Designing an antibody Fv against the carbon storage regulator of Thalassoglobus

Target sequence: MEEAHISEPPFVFSMLILTRVVGQSMLIEDVHLRLEYADDRSIIFSLEKLSGGRETKVRIQRHQIVDVCYNVKLQLISVEGQSAKLGLEHPPSVSIQRFEDESPQN

Starting Fv, numbered sequentially along each chain: VH: DVQLQESGPSLVKPSQTLSLTCSVTGDPSRVGIVSWIRKFPGNRLEYMGYVDRDGDASYNPSLKSRISITRDTSKNQYYLDLNSVTTEDTATYYCANLNLDYWGQGTLVTVSA VL: DIVLTQSPATLSVTPGNSVSLSCRASQSVSYFLHWYQQKSHESPRLLIKFVKELHSGIPSRFSGSGSGTDFTLSINSVETEDFGMYFCQQNRKFPWTFGGGTKLEIK

Predicted starting complex, target first:
């Protein structure tokens, strides 16, 4: 019996919406992205490969969309205090991992 | 599921180039960045470098002028070249993904006259 | 390069007892510290990432703790399948490095 033909799904980007507080980070594969600054209209984030190299800082305004790396697009949706709501459109195969840099414990 | 497998010679003479291939099968889209790691006799592990999704490589400075990591995305293959080998390059060579959670089985390469 | 020093080099334990393995970094790696197991004739297996995050499929008797320069892998109630080599690994500063390993063996 031939297996049912599972057609390759249409390639679409996945959407991830997440909130970062200034000082928090995410990893897009080998690229470390950290939220450095936020005000009521804009944010600044930094990009640095885990293998080293120059740190790049990028400022974006509310609703602005920028290319980050590996076909990942980042949009500033909104800012509340030091907290930014971010939209990420990314290929499903590109890993995005969150973690908190500001834990003061042990 | 994802599988990585190393292939290449098991014996290389000093001063020659060691060339290995990592073949990625199963679901190769889940492995976009490939690392090379080696384990020396005596259980010392060394991270050699990786090639990223854009084809840009990052190398351990201890190997910098001798190492090349490249890829052929149409074949889902990744290549390690290590030039001017000595007996100190005798090791088991592994390929793995960036996060080091998928590993090949490893291949022992002996450098001997 | 960041040197990771693992101790003890060999740890003998009776199955059922609990153990702790140490990894110390020559400078801070923050929480970019990961643990691997390697049994004879096998490839390394990821146990714990980012100090304390248990990798998928790893038994809950494994746990990790620490920060900065001092890290611990704990195995609660060692089972016979746990014997082998254990390595810590950092990816905070390139080149990424491994510890020298701890051999866990039956007492």
């Amino acid at each position: 019996m031939e297996e049912a033909h599972i057609s390759e799904p249409p390639f679409v980007f996945s959407m991830l919406i997440l909130t970062r507080v200034v000082g928090q980070s995410m990893l897009i594969e080998d690229v470390h992205l950290r939220l450095e600054y936020a005000d009521d209209r804009s944010i600044i984030f930094s990009l640095e490969k885990l293998s080293g190299g120059r740190e790049t800082k990028v400022r974006i305004q509310r609703h602005q969309i920028v290319d980050v790396c590996y076909n990942v697009k980042l949009q500033l949706i909104s800012v509340e205090g030091q907290s930014a709501k971010l939209g990420l459109e990314h290929p499903p195969s590109v890993s995005i991992q969150r973690f908190e840099d500001e834990s003061p414990q042990n | 599921d994802v599988q990585l497998q190393e292939s290449g010679p098991s014996l290389v003479k000093p001063s020659q180039t060691l060339s290995l291939t990592c073949s990625v099968t199963g679901d190769p889209s889940r492995v976009g960045i490939v690392s090379w790691i080696r384990k020396f006799p005596g259980n010392r592990l060394e991270y050699m470098g990786y090639v990223d999704r854009d084809g840009d490589a990052s190398y351990n400075p201890s190997l910098k002028s001798r190492i090349s990591i490249t890829r052929d995305t149409s074949k889902n293959q990744y290549y390690l070249d290590l030039n001017s080998v000595t007996t100190e390059d005798t090791a088991t060579y592994y390929c793995a993904n960036l996060n080091l959670d998928y590993w090949g089985q490893g291949t022992l390469v002996t450098v001997s006259a | 390069d960041i040197v990771l020093t693992q101790s003890p080099a060999t740890l003998s334990v009776t199955p059922g007892n609990s153990v702790s393995l140490s990894c110390r970094a020559s400078q801070s790696v923050s929480y970019f510290l990961h643990w691997y197991q390697q049994k004879s004739h096998e490839s390394p297996r990821l146990l714990i990432k980012f100090v304390k995050e248990l990798h998928s499929g790893i038994p809950s008797r494994f746990s990790g703790s620490g920060s900065g320069t001092d890290f611990t892998l704990s195995i609660n109630s060692v089972e016979t399948e746990d014997f082998g080599m254990y390595f810590c690994q950092q990816n905070r500063k390139f080149p990424w490095t491994f510890g020298g390993g701890t051999k866990l063996e039956i007492k």

All structures and outcomes here are computed predictions, untested by experiment.

1. Problem: Classify the light F94K mutant by its predicted effect: affinity-enhancing, affinity-reducing or neutral.

Solution: Strongly affinity-reducing, as predicted. In the starting design, our first reference, light F94 in CDR-L3 rests against target S51. With lysine, no reliable binding pose emerges, which suggests that a charge is unwelcome here. The reference stays.

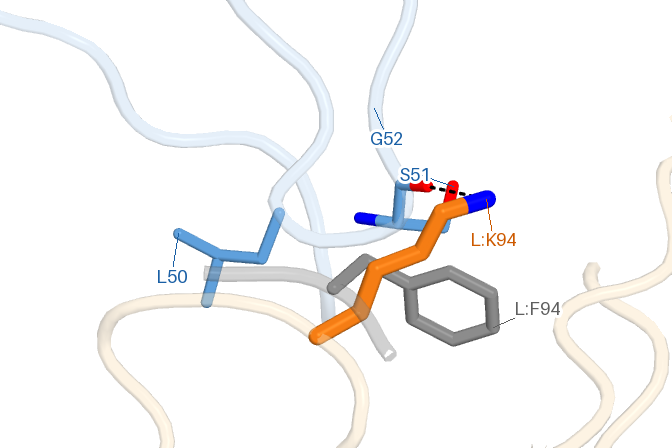
Light F94K beside target L50, S51 and G52, with the old side chain gray, the new one orange and target residues blue. Each close-up shows one of several predicted models, with close polar atoms joined by dashes; the discussion ignores those that don't recur across predictions.

2. Problem: Is heavy S58D predicted to be a gain-of-affinity substitution?

Solution: No, modelled affinity falls sharply. Heavy S58 in CDR-H2 hydrogen-bonds to target S51. Aspartate keeps that bond, packs against S51 and adds a salt bridge to target K49, but it also sits near the negative target D30, and light Y31 loses contact with target F99. Repulsion probably outweighs the new bridge, and the mutant is dropped.

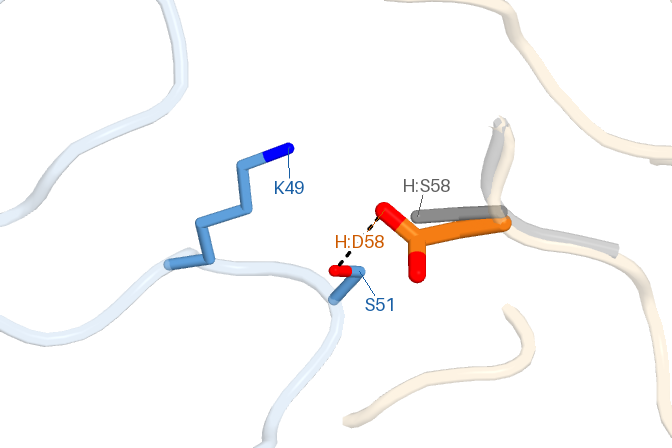
Heavy S58D with target K49 and S51.

3. Problem: If heavy I33L + D52Q + L98H were made, would you expect a stronger or weaker binder?

Solution: Much weaker in the prediction, with no dependable pose. In the reference, heavy I33 in CDR-H1 grazes target E29, D30 and Y70. Heavy D52 in CDR-H2, though close to target D30, forms a salt bridge with target K49 and a hydrogen bond with Y70. Heavy L98 in CDR-H3 lies against target E29 and D30. Glutamine cannot form that salt bridge, but no single substitution can be blamed. None is kept.

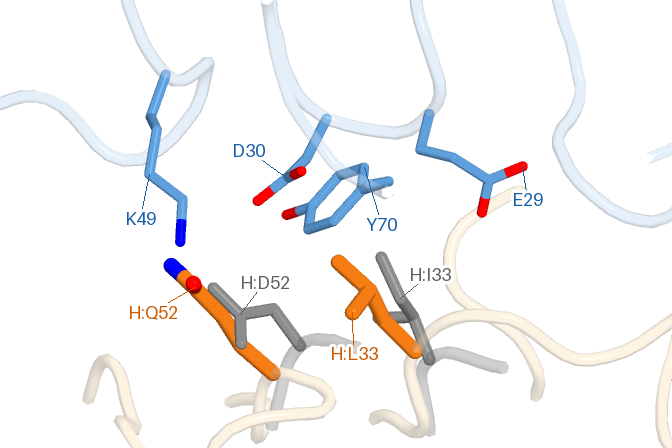
Heavy D52Q and I33L, laid onto the earlier design's pose, with target E29, D30, K49 and Y70.

4. Problem: In your view, is light W96F a predicted gain or loss for binding?

Solution: Seemingly neither. Tryptophan and phenylalanine at this CDR-L3 position both pack against target L50, so the smaller ring appears sufficient for the hydrophobic contact. The reference is unchanged.

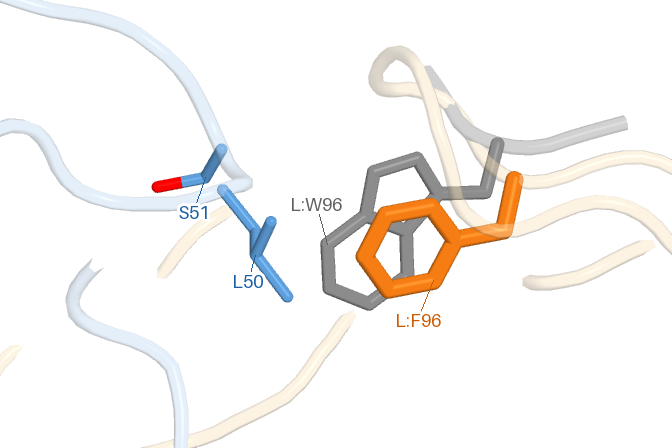
Light W96F with target L50 and S51.

5. Problem: Comment on whether heavy Y50W favours or disfavours modelled binding.

Solution: It strongly disfavours predicted binding. Heavy Y50 in CDR-H2 both hydrogen-bonds to and packs against target D30 and S51, whereas the mutant cannot be placed with confidence. Tryptophan is bulkier and lacks the hydroxyl, and either difference could spoil the fit. Tyrosine stays.

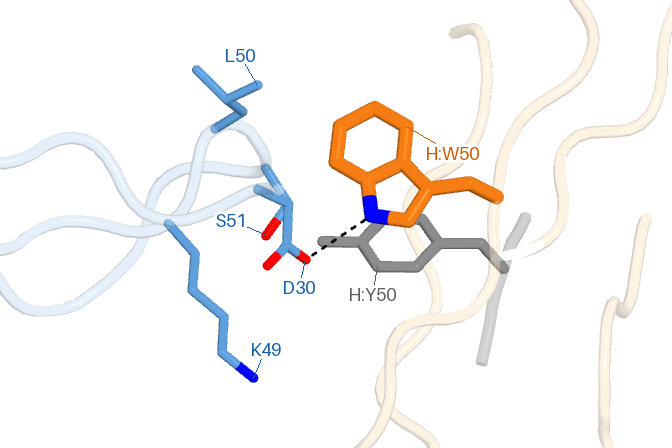
Heavy Y50W with target D30, K49, L50 and S51.

6. Problem: Suppose the reference acquires heavy R53F + light F32W + light F50H. Which way would predicted binding move?

Solution: Far downward, most likely. Heavy R53 in CDR-H2 lies against target E29, Y70 and V94, with a salt bridge to E29 and a hydrogen bond to the target S93 backbone. Light F32 in CDR-L1 touches target F99, and light F50 in CDR-L2 touches target L27. The mutant yields no credible pose, so its contacts cannot reveal which change is responsible. It is set aside.

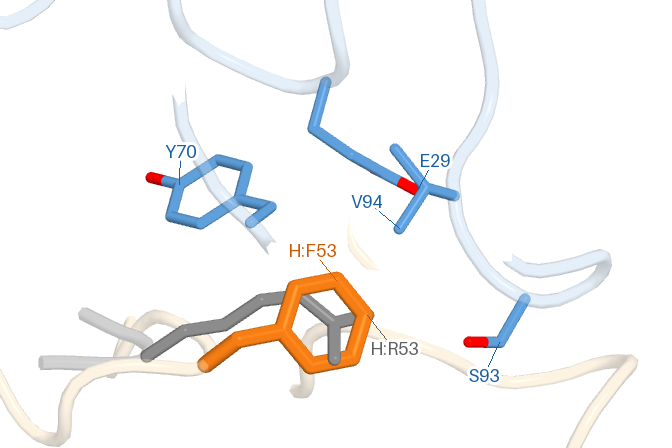
Heavy R53F with target E29, Y70, S93 and V94.

7. Problem: Would you class light Y31G as affinity-enhancing, affinity-reducing or neutral in the model?

Solution: Affinity-enhancing, by prediction. Light Y31 in CDR-L1 packs against target F99, E100 and D101, while glycine only brushes F99. The lost contacts do not explain the gain, though removing the ring may let the loop settle more comfortably. This mutant becomes the reference.

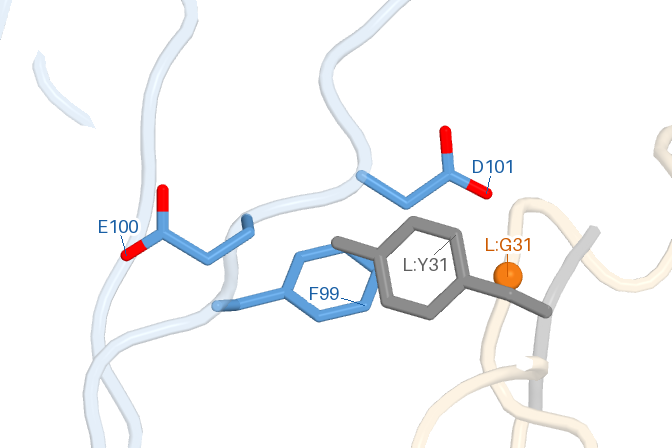
Light Y31G with target F99, E100 and D101.

8. Problem: Does heavy S58P raise predicted affinity?

Solution: No, computed affinity is about the same. Proline replaces the hydrogen bond to target S51 with packing. Elsewhere, heavy N99 gains a hydrogen bond to target S95 and light F50 reaches target Q97, while heavy D54 leaves target Y70. The serine hydroxyl seems dispensable, but the reference stays.

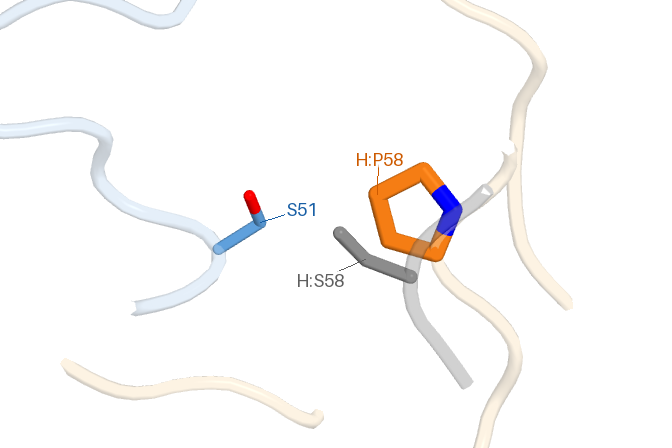
Heavy S58P with target S51.

9. Problem: With heavy L98Y, would you call the modelled binder stronger or weaker?

Solution: Weaker, as modelled. Tyrosine packs against target E29 and D30 as leucine does, but the pose shifts. Light F50 trades target L27 and F99 for Q97, light F32 loses target L50, and light R92 meets target F99. Accommodating the long, hydroxyl-tipped side chain may pull the light chain off its hydrophobic contacts. The substitution is dropped.

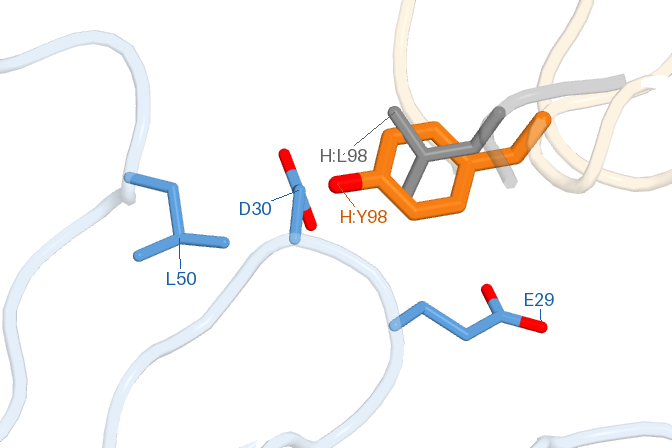
Heavy L98Y with target E29, D30 and L50.

10. Problem: Would you judge light F94N a gain or a loss for predicted binding?

Solution: Apparently a wash. Like phenylalanine, asparagine packs against target S51, and it adds a hydrogen bond to that residue's backbone. Set beside the lysine result, this suggests that the site accepts an uncharged polar group and needs no ring. The reference keeps phenylalanine.

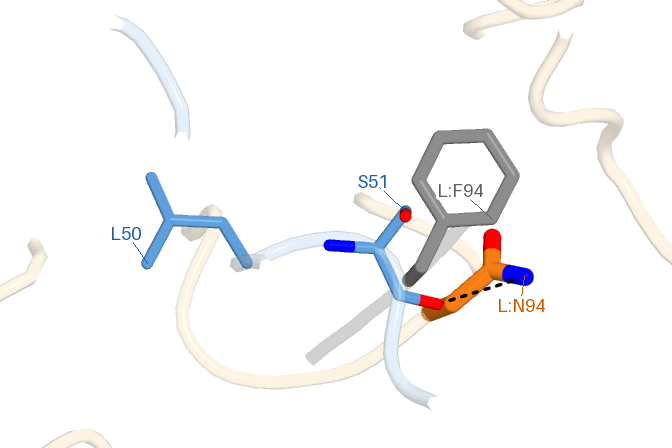
Light F94N with target L50 and S51.

11. Problem: Comment on how heavy R53L + heavy L98N + light F50K affects computed binding.

Solution: Predicted binding is neither favoured nor disfavoured. Heavy L53 retains only arginine's contact with target Y70. Heavy N98 exchanges packing on target E29 and D30 for a hydrogen bond to E29. Light K50 keeps target F99, loses L27 and hydrogen-bonds to the target R98 backbone. Heavy S29 gains a backbone hydrogen bond with target S93, heavy D52 packs against Y70, and heavy N99 bonds to target S95. Gains and losses may cancel, and the reference stands.

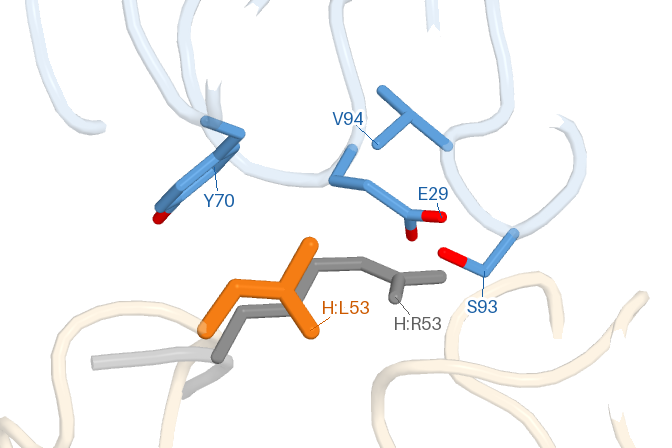
Heavy R53L with target E29, Y70, S93 and V94.

12. Problem: If the reference acquires heavy R53L alone, in which direction would modelled binding move?

Solution: Upward, most likely. Leucine keeps the contact with target Y70 but gives up target V94, the E29 salt bridge and the bond to S93. In exchange, heavy S29 and G32 in CDR-H1 both form backbone-to-backbone hydrogen bonds with target S93, and heavy D52 packs against Y70. The shorter side chain probably lets CDR-H1 approach the target loop. By inference, the other two substitutions in mutant 11 together offset this benefit. This is the new reference.

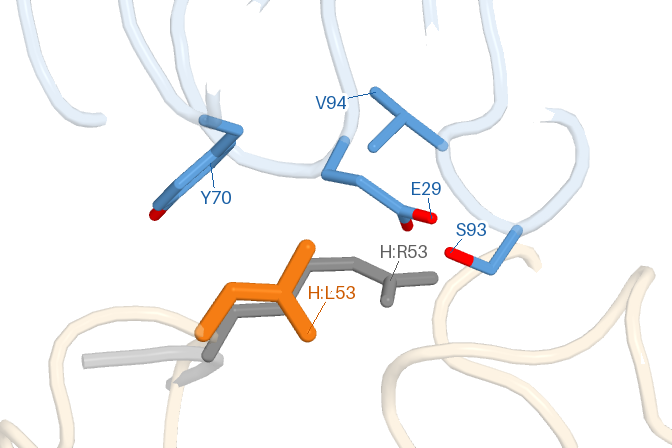
Heavy R53L with target E29, Y70, S93 and V94.

13. Problem: Classify the predicted effect of heavy G32Q on affinity: enhancing, reducing or neutral.

Solution: Affinity-reducing in the model. Glutamine packs against target S93, but the backbone bonds to it from heavy positions 29 and 32 both disappear. Heavy D52 also loses its hydrogen bond and packing with target Y70. A side chain here seems to hold the backbones apart, so glycine stays.

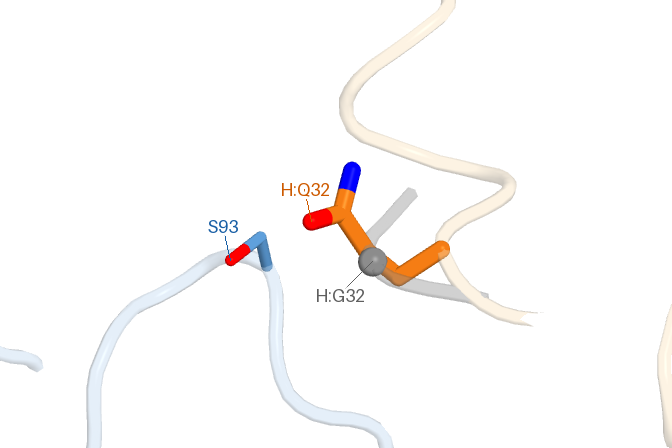
Heavy G32Q with target S93.

14. Problem: Is heavy S58P + heavy L98F + light W96F a gain-of-affinity combination in the prediction?

Solution: Yes, predicted affinity improves. Heavy P58 packs against target S51 in place of serine's hydrogen bond, and light F96 keeps the contact with target L50. Heavy F98 retains target E29 and D30 and also reaches L50, while light R92 loses a salt bridge to target E48. Heavy S58P and light W96F were each neutral on earlier references, making the added L50 contact a plausible cause, but heavy L98F is never tested alone. All three pass into the reference.

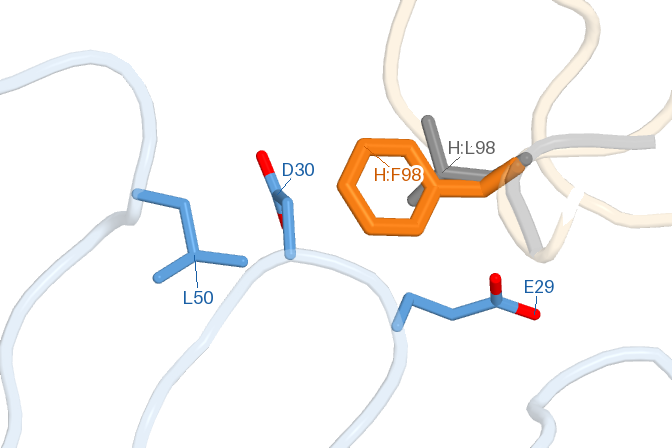
Heavy L98F with target E29, D30 and L50.

15. Problem: If light F94E were made, would the predicted binder be stronger or weaker?

Solution: Much weaker, as computed. Where phenylalanine packs against target S51, glutamate only skims L50 and S51, and the pose shifts. Heavy D52 loses its hydrogen bond and packing with target Y70, and light F32 loses target L27. Since lysine also fares badly and asparagine is tolerated, charge of either sign is the likely problem. The reference stays.

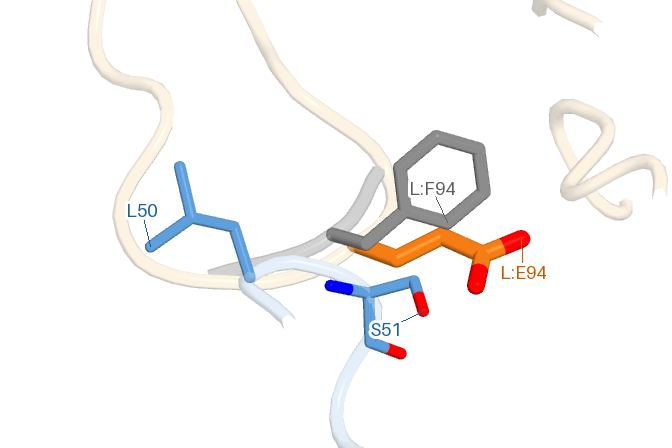
Light F94E with target L50 and S51.

The best design overall is mutant 14, which carries heavy R53L + S58P + L98F and light Y31G + W96F. It has a confidently modelled interface and is predicted to bind far better than the start.

Final sequence: VH: DVQLQESGPSLVKPSQTLSLTCSVTGDPSRVGIVSWIRKFPGNRLEYMGYVDLDGDAPYNPSLKSRISITRDTSKNQYYLDLNSVTTEDTATYYCANFNLDYWGQGTLVTVSA VL: DIVLTQSPATLSVTPGNSVSLSCRASQSVSGFLHWYQQKSHESPRLLIKFVKELHSGIPSRFSGSGSGTDFTLSINSVETEDFGMYFCQQNRKFPFTFGGGTKLEIK

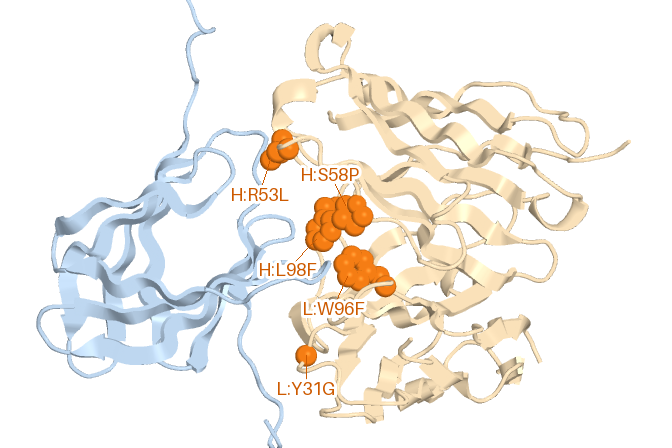
The final complex, with the target pale blue, the binder pale orange and side chains that differ from the start shown as orange spheres.

For this target, the predictions favour aromatic cover of its hydrophobic residues. Light F32 and F50 share target L27 and F99, while light F32, light F96 and heavy F98 gather around target L50. Polar contacts complete the site: heavy Y50 bonds to target D30, heavy D52 to target K49 and Y70, and heavy N99 to target S95 and Q97.

They also favour room for close approach. Glycine at heavy 32 and leucine at heavy 53 appear to let the CDR-H1 backbone pair with target S93, and glycine is preferred to tyrosine at light 31. Beside target S51, uncharged residues suit best: serine or proline at heavy 58, and phenylalanine or asparagine at light 94.

The predictions argue against charge at light 94, aspartate at heavy 58, tryptophan at heavy 50, tyrosine at heavy 98 and glutamine at heavy 32, even where the substitution adds a contact of its own.